# Engineering a nanobody against an Imm33 domain protein

The starting design is a 120-residue nanobody that sets all three of its binding loops, CDR1, CDR2 and CDR3, against a patch of strands and loops on its target, an Imm33 domain-containing immunity protein from Micromonosporaceae.

Target sequence: MTDKDIVGLDAGFSVGMHPINGLRHPAGKRSSGWYIWSGEDFPEVFHPQHVLHVVELLPEIRPYLDLPPGWRFLIAPGYEDVWQDDSLFDV

Starting design: QVQLQESGGGLVQAGGSLRLSCAASGSTSRFYSMGWYRQAPGKQRELLASIYRNGGTEYADSVKDRFTISRDNAKNTVYLQINSLKPEDTAVYYCNSKVHGRAAPITTYWGQGTQVTVSS

The predicted pose of the binder on its target:
């Protein structure tokens, strides 16, 4: 995964809004497979962003971006969960 | 399952103070925040304060100089200290907890509320 790979970022994303969720689908050619959102609800719209830009906005997600496809995380201040979700591979 | 029980509401004169309590019971291992909200008749429920597992707090601008959220981890209880009360603070006060479920969206548990009435 490179700084120029694409992350789907919640179009309604707000800095400081929690929790922050991530999930990773199998990666495409220029896609990291990551989708990142803030708040309680799964968003209707994701905008493509470079990994570098998303990490600048959300430095707290950096430790999770090396997780393989099929993995998810949820973080909030003092709370962390990281788990595998096999449904991310279903067609 | 999480159950929440608010207490500490009542009738108070303007300028007075109350300490609201919210006792949580059940499976609290996956909650990531608790919060206090209020709803006056005919108005939308509004967020007042949130507290996270690391003790970090956030407040609505309208109340940040008068209200203080705190937590007693040993009792699984969150408090809202509400000072310098005004008649416009009259509302039902609710606590909630927000619980992470891996297979489901964020689940919010609400208490039944405690009435605060501020007389002039």
């Amino acid at each position: 995964m490179t700084d120029k790979d694409i992350v789907g970022l919640d179009a309604g994303f707000s800095v400081g809004m929690h929790p922050i969720n991530g999930l990773r689908h199998p990666a495409g050619k220029r896609s990291s497979g990551w989708y990142i959102w803030s708040g309680e609800d799964f968003p209707e719209v994701f905008h493509p962003q470079h990994v570098l830009h998303v990490v600048e906005l959300l430095p707290e997600i950096r430790p999770y971006l090396d997780l393989p496809p099929g993995w998810r995380f949820l973080i909030a201040p003092g709370y962390e969960d990281v788990w595998q979700d096999d449904s991310l591979f279903d067609v | 399952q999480v159950q929440l029980q608010e207490s500490g509401g009542g009738l108070v004169q303007a300028g007075g103070s109350l300490r609201l309590s919210c006792a949580a019971s059940g499976s609290t291992s996956r909650f990531y925040s608790m919060g206090w909200y209020r709803q006056a008749p005919g108005k939308q429920r509004e967020l007042l304060a949130s507290i996270y597992r690391n003790g970090g707090t956030e407040y609505a601008d309208s109340v940040k100089d008068r209200f203080t959220i705190s937590r007693d981890n040993a009792k699984n209880t969150v408090y809202l200290q509400i000072n310098s009360l005004k008649p416009e603070d009259t509302a039902v006060y609710y606590c909630n907890s927000k619980v992470h479920g891996r297979a489901a969206p964020i689940t919010t548990y609400w208490g039944q509320g405690t009435q605060v009435t501020v007389s002039s």

Residues are numbered sequentially along each chain, not by an antibody convention. All structures and effects described here are computed predictions, and none has been confirmed by experiment.

In CDR1, Arg30 forms a salt bridge with target Asp81, and Tyr32 lies against target Pro19, Ala76 and Tyr79. In CDR2, Tyr52, Arg53 and Asn54 gather around the target loop at Pro77 and Gly78. In CDR3, His100 and Arg102 meet the strand bearing target Asp81 and Trp83, while Lys98 and Ile106 reach target Glu40.

Each design is compared with the reference, the best design up to that point, which at first is the starting design. All replacements are in the binder.

## Arg30 to His, Phe31 to Leu and Tyr52 to Lys

Together, these replacements are predicted to be strongly deleterious. In the reference, Arg30 pairs with target Asp81, Phe31 grazes target Tyr79, and Tyr52 rests on target Pro77. The new design cannot be placed reliably, so its contacts are unknown. Aromatic rings pack well against proline, which makes the loss of Tyr52 one plausible cause.

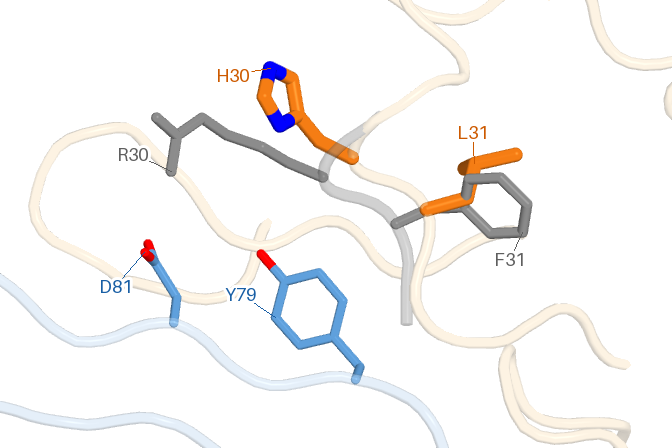
Arg30 to His and Phe31 to Leu near target Tyr79 and Asp81, with old side chains in gray, new ones in orange and target residues in blue. The close-ups each come from a single predicted structure, whose polar contacts are dashed; the description keeps to bonds found in a majority of the models.

## Tyr32 to Phe, Arg102 to Phe and Ile106 to Gly

This combination is expected to hurt badly, and it yields no dependable model of the complex. Phenylalanine keeps the ring at position 32, but at 102 it cannot reproduce the salt bridge to target Asp81. Glycine at 106 removes the side chain that lay against target Pro19 and Glu40. Either CDR3 loss could matter.

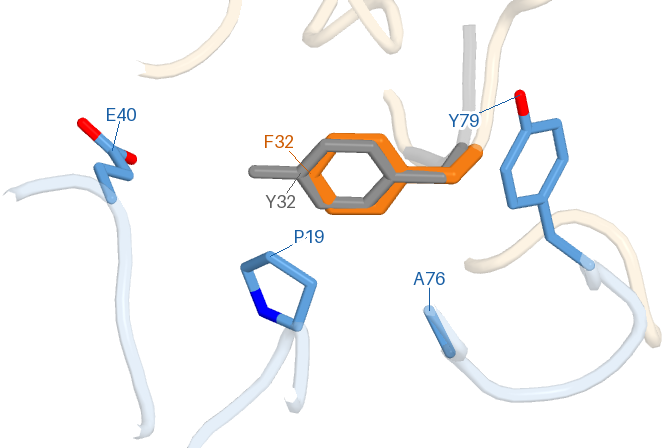
Tyr32 to Phe among target Pro19, Glu40, Ala76 and Tyr79.

## Tyr32 to Phe, Asn54 to Asp and Thr108 to Asn

The predicted effect of this set is beneficial. Phe32 meets target Pro19, Ala76 and Tyr79 as tyrosine did, so the hydroxyl appears dispensable. Asp54 stays against target Pro77 and Gly78, though without the backbone hydrogen bond that Asn54 made to the proline. In CDR3, Thr108 only brushed target Glu40, whereas Asn108 hydrogen bonds to it. The longer reach of the amide may explain the gain, but it is not tested alone. This design becomes the reference.

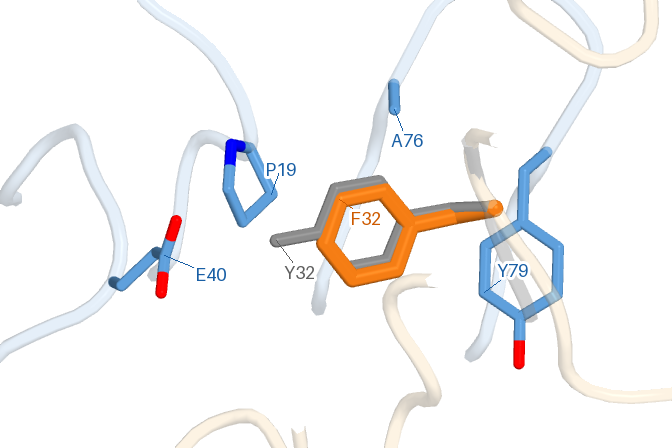
Tyr32 to Phe, with target Pro19, Glu40, Ala76 and Tyr79.

## Arg53 to Leu

Changing Arg53 to Leu is predicted to be neutral. Both residues lie against target Gly78 and Tyr79 and make a main-chain hydrogen bond to target Pro77. This suggests that the site uses the backbone and hydrocarbon portion of arginine, which leucine can match. Elsewhere, Arg30 loses its salt bridge to target Asp81 and Phe32 its contact with target Ala76, at no evident net cost. The reference keeps Arg53.

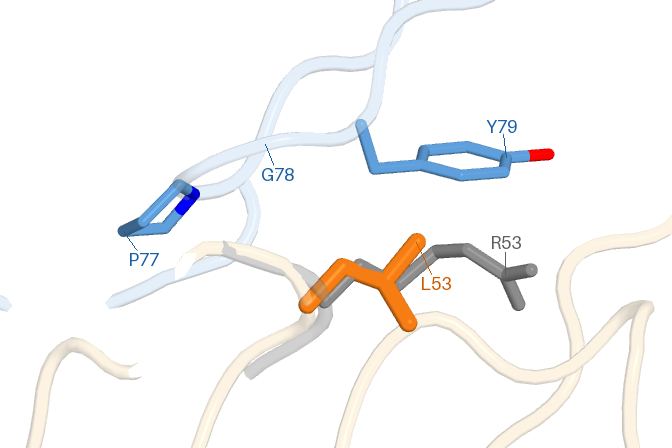
Arg53 to Leu beside target Pro77, Gly78 and Tyr79.

## Arg30 to His, Arg53 to Val and Lys98 to Tyr

A large deleterious effect is predicted, and the binder's position becomes uncertain. In the reference, Arg30 and Lys98 form salt bridges with target Asp81 and Glu40, respectively. Removing both charges probably suits this acidic surface poorly, and the shorter valine at 53 may also struggle to reach target Tyr79.

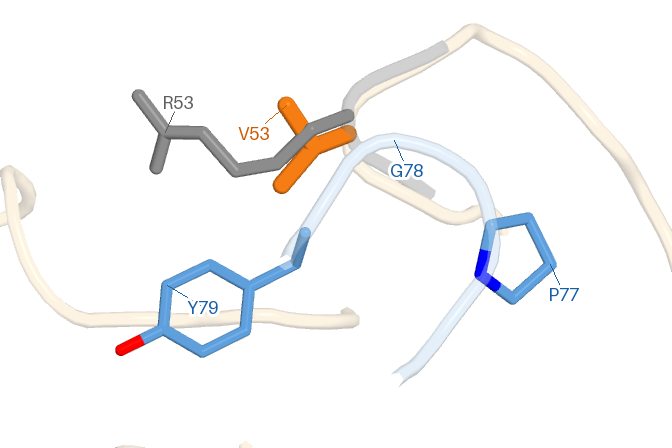
Arg53 to Val near target Pro77, Gly78 and Tyr79.

## Ser29 to Phe, Arg53 to Trp and His100 to Met

These replacements are expected to hurt greatly. His100 normally nestles among target Leu74, Tyr79, Asp81 and Trp83 and hydrogen bonds to the aspartate, a bond that methionine cannot supply. Positions 29 and 53, both near target Tyr79, also gain bulky rings. With no trustworthy model of the complex, crowding cannot be distinguished from lost bonding.

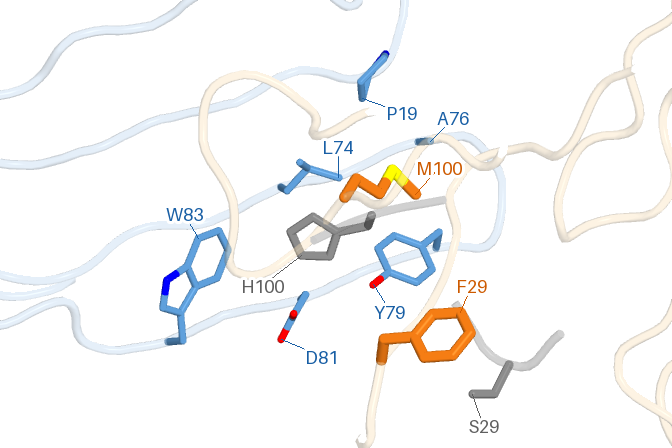
His100 to Met and Ser29 to Phe, with target Leu74, Tyr79, Asp81 and Trp83.

## Glu58 to Gln, Lys98 to Arg and His100 to Leu

The prediction for this design is strongly deleterious, with no clear binding arrangement. Glu58 in CDR2 only skims target Gly16 and His18, and arginine at 98 preserves the charge facing target Glu40. Suspicion therefore falls on Leu100, which has neither a flat ring nor a donor for target Asp81, although the bulk of Arg98 could contribute.

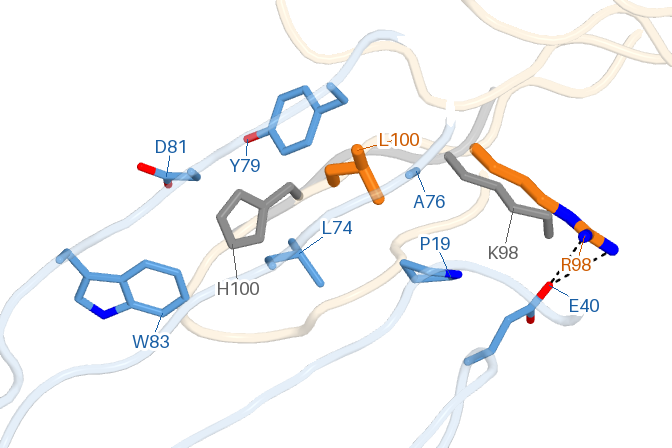
His100 to Leu and Lys98 to Arg, with target Glu40, Leu74, Tyr79, Asp81 and Trp83.

## Phe32 to Gly, Asp54 to Lys and His100 to Asn

This set is expected to do substantial harm. Glycine removes the ring that covered target Pro19, Ala76 and Tyr79, and lysine reverses the charge beside target Pro77 and Gly78. Asparagine can still donate a hydrogen bond but offers less packing surface than histidine. The modelled complex is too uncertain to show which change dominates.

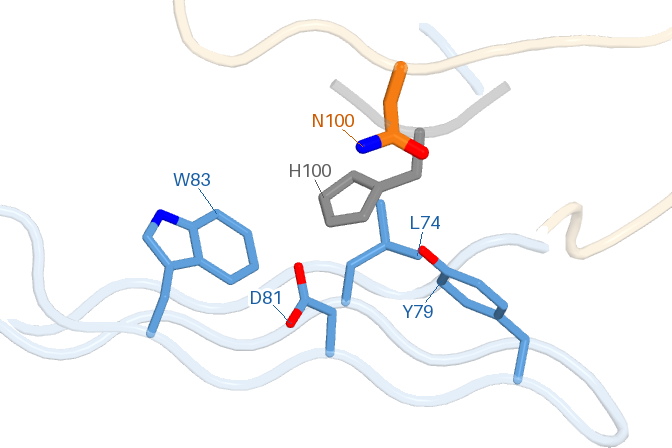
His100 to Asn among target Leu74, Tyr79, Asp81 and Trp83.

## Arg30 to Asn, Arg53 to Leu and Gly101 to Asn

In combination, these replacements are expected to help. Asn30 gives up the salt bridge to target Asp81 and only brushes target Tyr79. Leu53 preserves the backbone bond to target Pro77 and the packing beside it, while position 101 in CDR3 has no stable target contact before or after. The contacts do not explain the gain, but they show that the Arg30 salt bridge can be spared. All three replacements enter the reference.

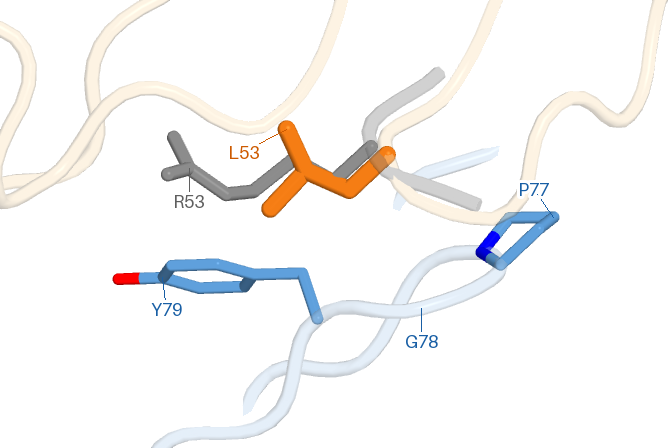
Arg53 to Leu, with target Pro77, Gly78 and Tyr79.

## Ile106 to Arg

On its own, Ile106 to Arg is predicted to be strongly deleterious. Isoleucine sits against target Pro19 and Glu40, whereas the arginine design finds no convincing placement. A positive charge near glutamate might look attractive, but the site probably lacks room for so long a side chain.

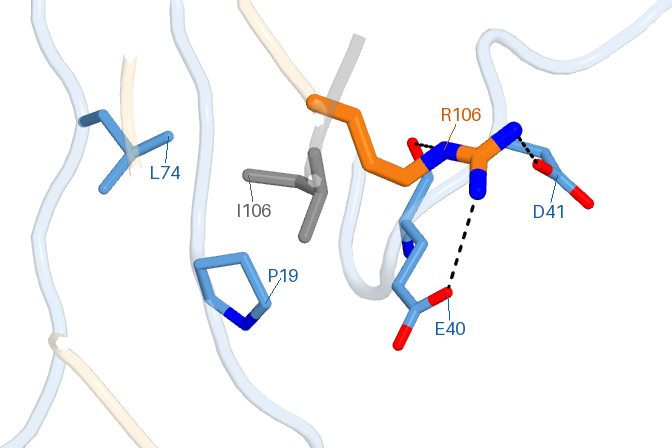
Ile106 to Arg near target Pro19, Glu40, Asp41 and Leu74.

## Ile106 to Leu

Ile106 to Leu is expected to hurt. Leucine still touches target Pro19 and Glu40, so no lost partner accounts for the decline. Since the two residues are isomers, shape is the likely issue: isoleucine branches at the beta carbon, next to the backbone, which may fit the surface or steady CDR3 better.

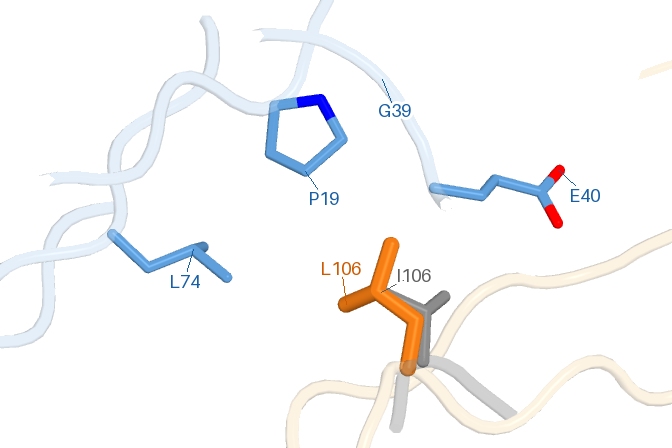
Ile106 to Leu beside target Pro19, Gly39, Glu40 and Leu74.

## Lys98 to Ala, Arg102 to Phe and Asn108 to Thr

These CDR3 replacements are predicted to be highly deleterious, and they leave the binding geometry unresolved. They remove the Lys98 charge and Asn108 amide that engaged target Glu40, along with the Arg102 charge that paired with target Asp81. Losing partners for both acidic residues at once is a reasonable explanation.

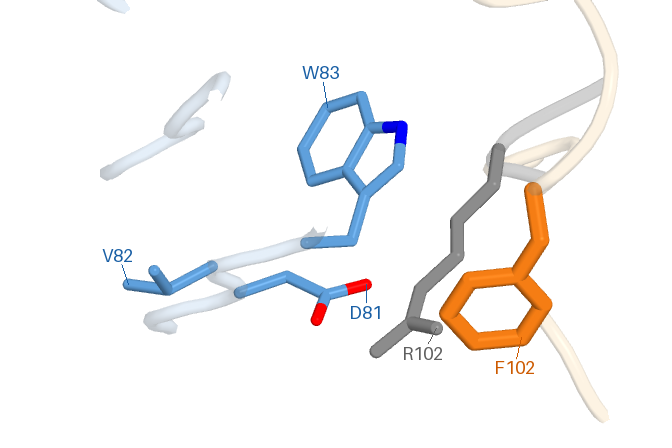
Arg102 to Phe near target Asp81, Val82 and Trp83.

## Pro105 to Leu

A beneficial effect is predicted for Pro105 to Leu. Proline at this CDR3 position makes no lasting contact, whereas leucine reaches target Trp83. The gain belongs to this replacement alone and probably comes from laying a nonpolar side chain against the broad indole ring, though freeing the backbone from proline may also help. Leu105 is carried forward.

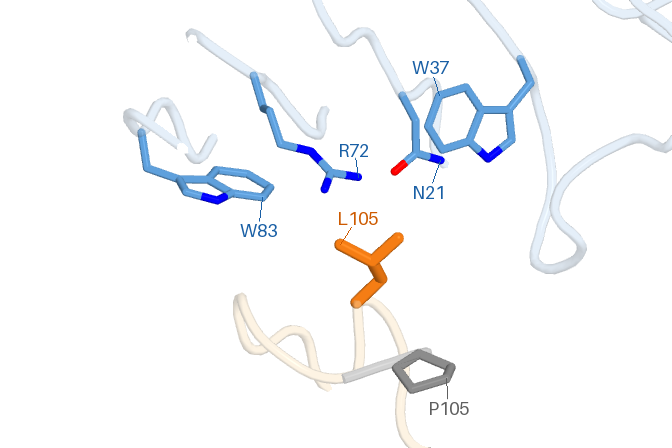
Pro105 to Leu, with target Asn21, Trp37, Arg72 and Trp83.

## Phe31 to Met, Gly56 to Lys and Ile106 to Thr

This set is predicted to be beneficial. Met31 loses the light touch that phenylalanine had on target Tyr79, while Lys56 gives CDR2 a new contact with target Pro77. Thr106, beta-branched like isoleucine, stays against target Glu40 but leaves target Pro19.

Unchanged residues also adjust: Asn30 now lies against target Tyr79 and hydrogen bonds to it, and Tyr52 reaches target Ala76. The gain may reflect a broader settling of the loops and cannot be assigned to one replacement. This design becomes the reference.

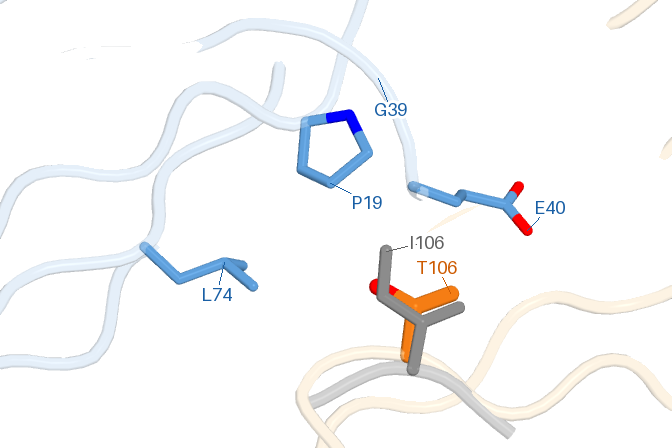
Ile106 to Thr beside target Pro19, Gly39, Glu40 and Leu74.

## Asn30 to Leu, Leu53 to Ile and Arg102 to Tyr

Together, these are expected to hurt severely. Leu30 cannot make the hydrogen bond to target Tyr79 and only grazes it and target Asp81. Ile53 keeps the backbone bond to target Pro77 but also loses its packing against target Tyr79. Tyr102 still touches target Trp83, yet trades the salt bridge with target Asp81 for a hydrogen bond, and Leu105 parts from that tryptophan. The damage thus appears to be spread around both of these aromatic target residues.

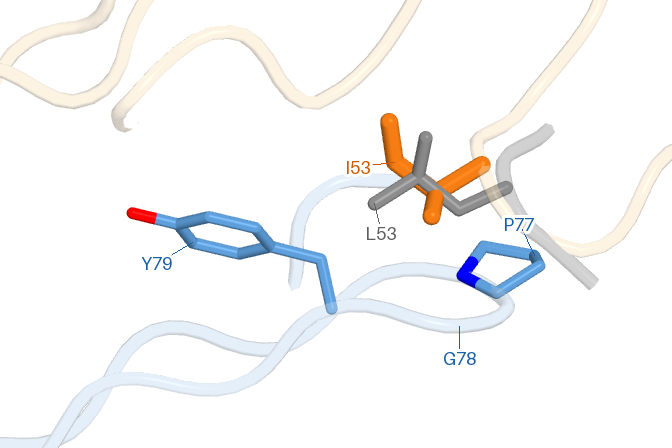
Leu53 to Ile near target Pro77, Gly78 and Tyr79.

## Asp54 to Met, Arg102 to Met and Leu105 to His

The expected effect is strongly deleterious, and no reliable complex emerges. Methionine at 102 has no charge to offer target Asp81, and histidine at 105 is more polar than the leucine that lay on target Trp83. Position 54 also places a longer chain beside target Pro77 and Gly78. Any of these could contribute.

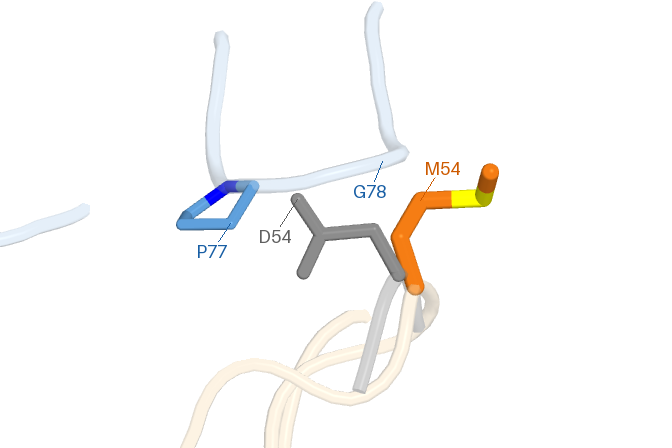
Asp54 to Met beside target Pro77 and Gly78.

## Arg102 to Ile

The single replacement Arg102 to Ile is predicted to be deleterious. Isoleucine maintains contact with target Trp83, but the salt bridge to target Asp81 disappears. Nonpolar packing thus seems to do only part of arginine's job, consistent with the poor results for combinations carrying phenylalanine, tyrosine or methionine here.

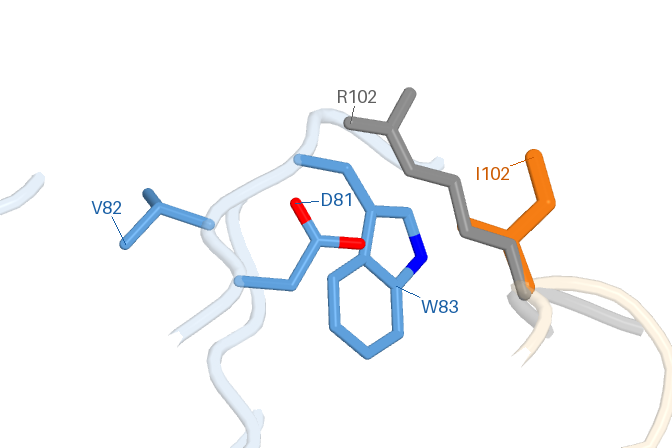
Arg102 to Ile, with target Asp81, Val82 and Trp83.

## Asn30 to Ile, His100 to Lys and Thr106 to Tyr

This combination is expected to hurt greatly, and its contacts cannot be assigned with confidence. Isoleucine lacks the amide with which Asn30 could bond to target Tyr79. Lysine might pair with target Asp81, but it cannot mimic the histidine ring among the neighboring hydrophobic residues. Tyrosine at 106 may be too large for the space by target Glu40, as arginine seemed to be.

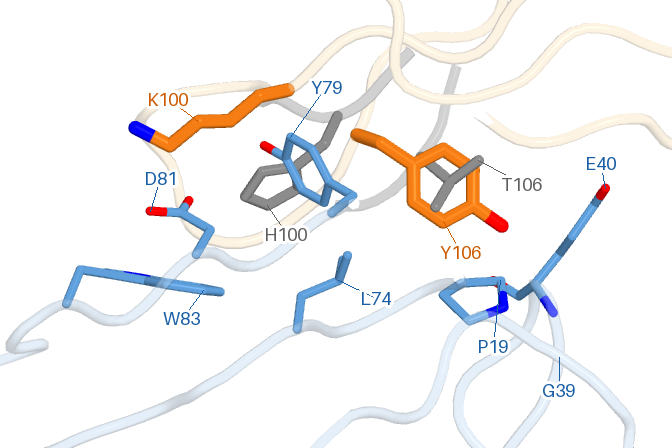
His100 to Lys and Thr106 to Tyr, with target Pro19, Glu40, Tyr79, Asp81 and Trp83.

## Asn30 to Gln, Asp54 to Tyr and Leu105 to Gly

A strongly deleterious outcome is predicted, with the binder's placement in doubt. Glutamine lengthens the side chain facing target Tyr79, tyrosine adds bulk by target Pro77 and Gly78, and glycine removes the side chain that met target Trp83. The last change discards a demonstrated predicted gain, but its share of the harm is unknown.

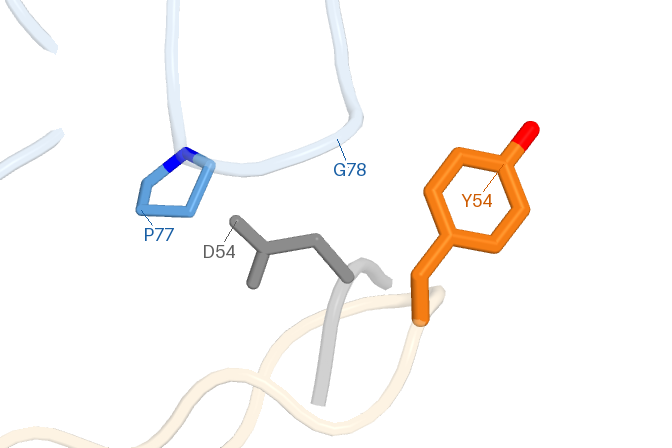
Asp54 to Tyr near target Pro77 and Gly78.

## The final design

The best design overall is the reference established by Phe31 to Met, Gly56 to Lys and Ile106 to Thr.

Final sequence: QVQLQESGGGLVQAGGSLRLSCAASGSTSNMFSMGWYRQAPGKQRELLASIYLDGKTEYADSVKDRFTISRDNAKNTVYLQINSLKPEDTAVYYCNSKVHNRAALTTNYWGQGTQVTVSS

It differs from the start by carrying Asn30, Met31, Phe32, Leu53, Asp54, Lys56, Asn101, Leu105, Thr106 and Asn108. Collectively, these replacements are predicted to be strongly beneficial, and the interface is modelled with confidence.

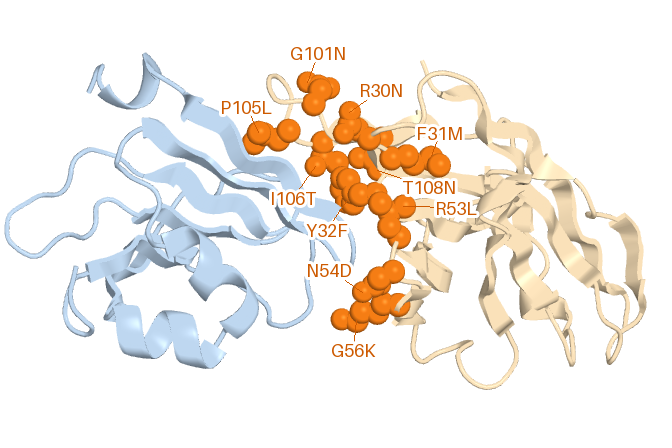
The final complex, with the target in pale blue, the binder in pale orange and side chains that differ from the start as orange spheres.

## What this target wants from a binder

Around target Asp81 and Trp83, the predictions favor side chains that combine polar bonding with packing: the ring of binder His100 and the charged arm of Arg102, supported by the nonpolar Leu105. Single replacements back the choices at 102 and 105. Every design lacking His100 fares much worse, though each also carries other changes.

At target Glu40, the favored arrangement is a positive Lys98, a hydrogen-bonding Asn108 and a compact, beta-branched residue at binder position 106. Along target Ala76 to Tyr79, it is aromatic rings at binder positions 32 and 52, a short amide at 30, leucine or arginine at 53 with its backbone bond to target Pro77, a small polar residue at 54 and lysine at 56. Most of these preferences are inferred from combined replacements and are correspondingly less certain.

The predictions argue against removing the CDR3 charges that face the target's acidic residues, giving up the His100 ring, placing long or bulky side chains at binder positions 54 and 106, and cutting packing residues back to glycine.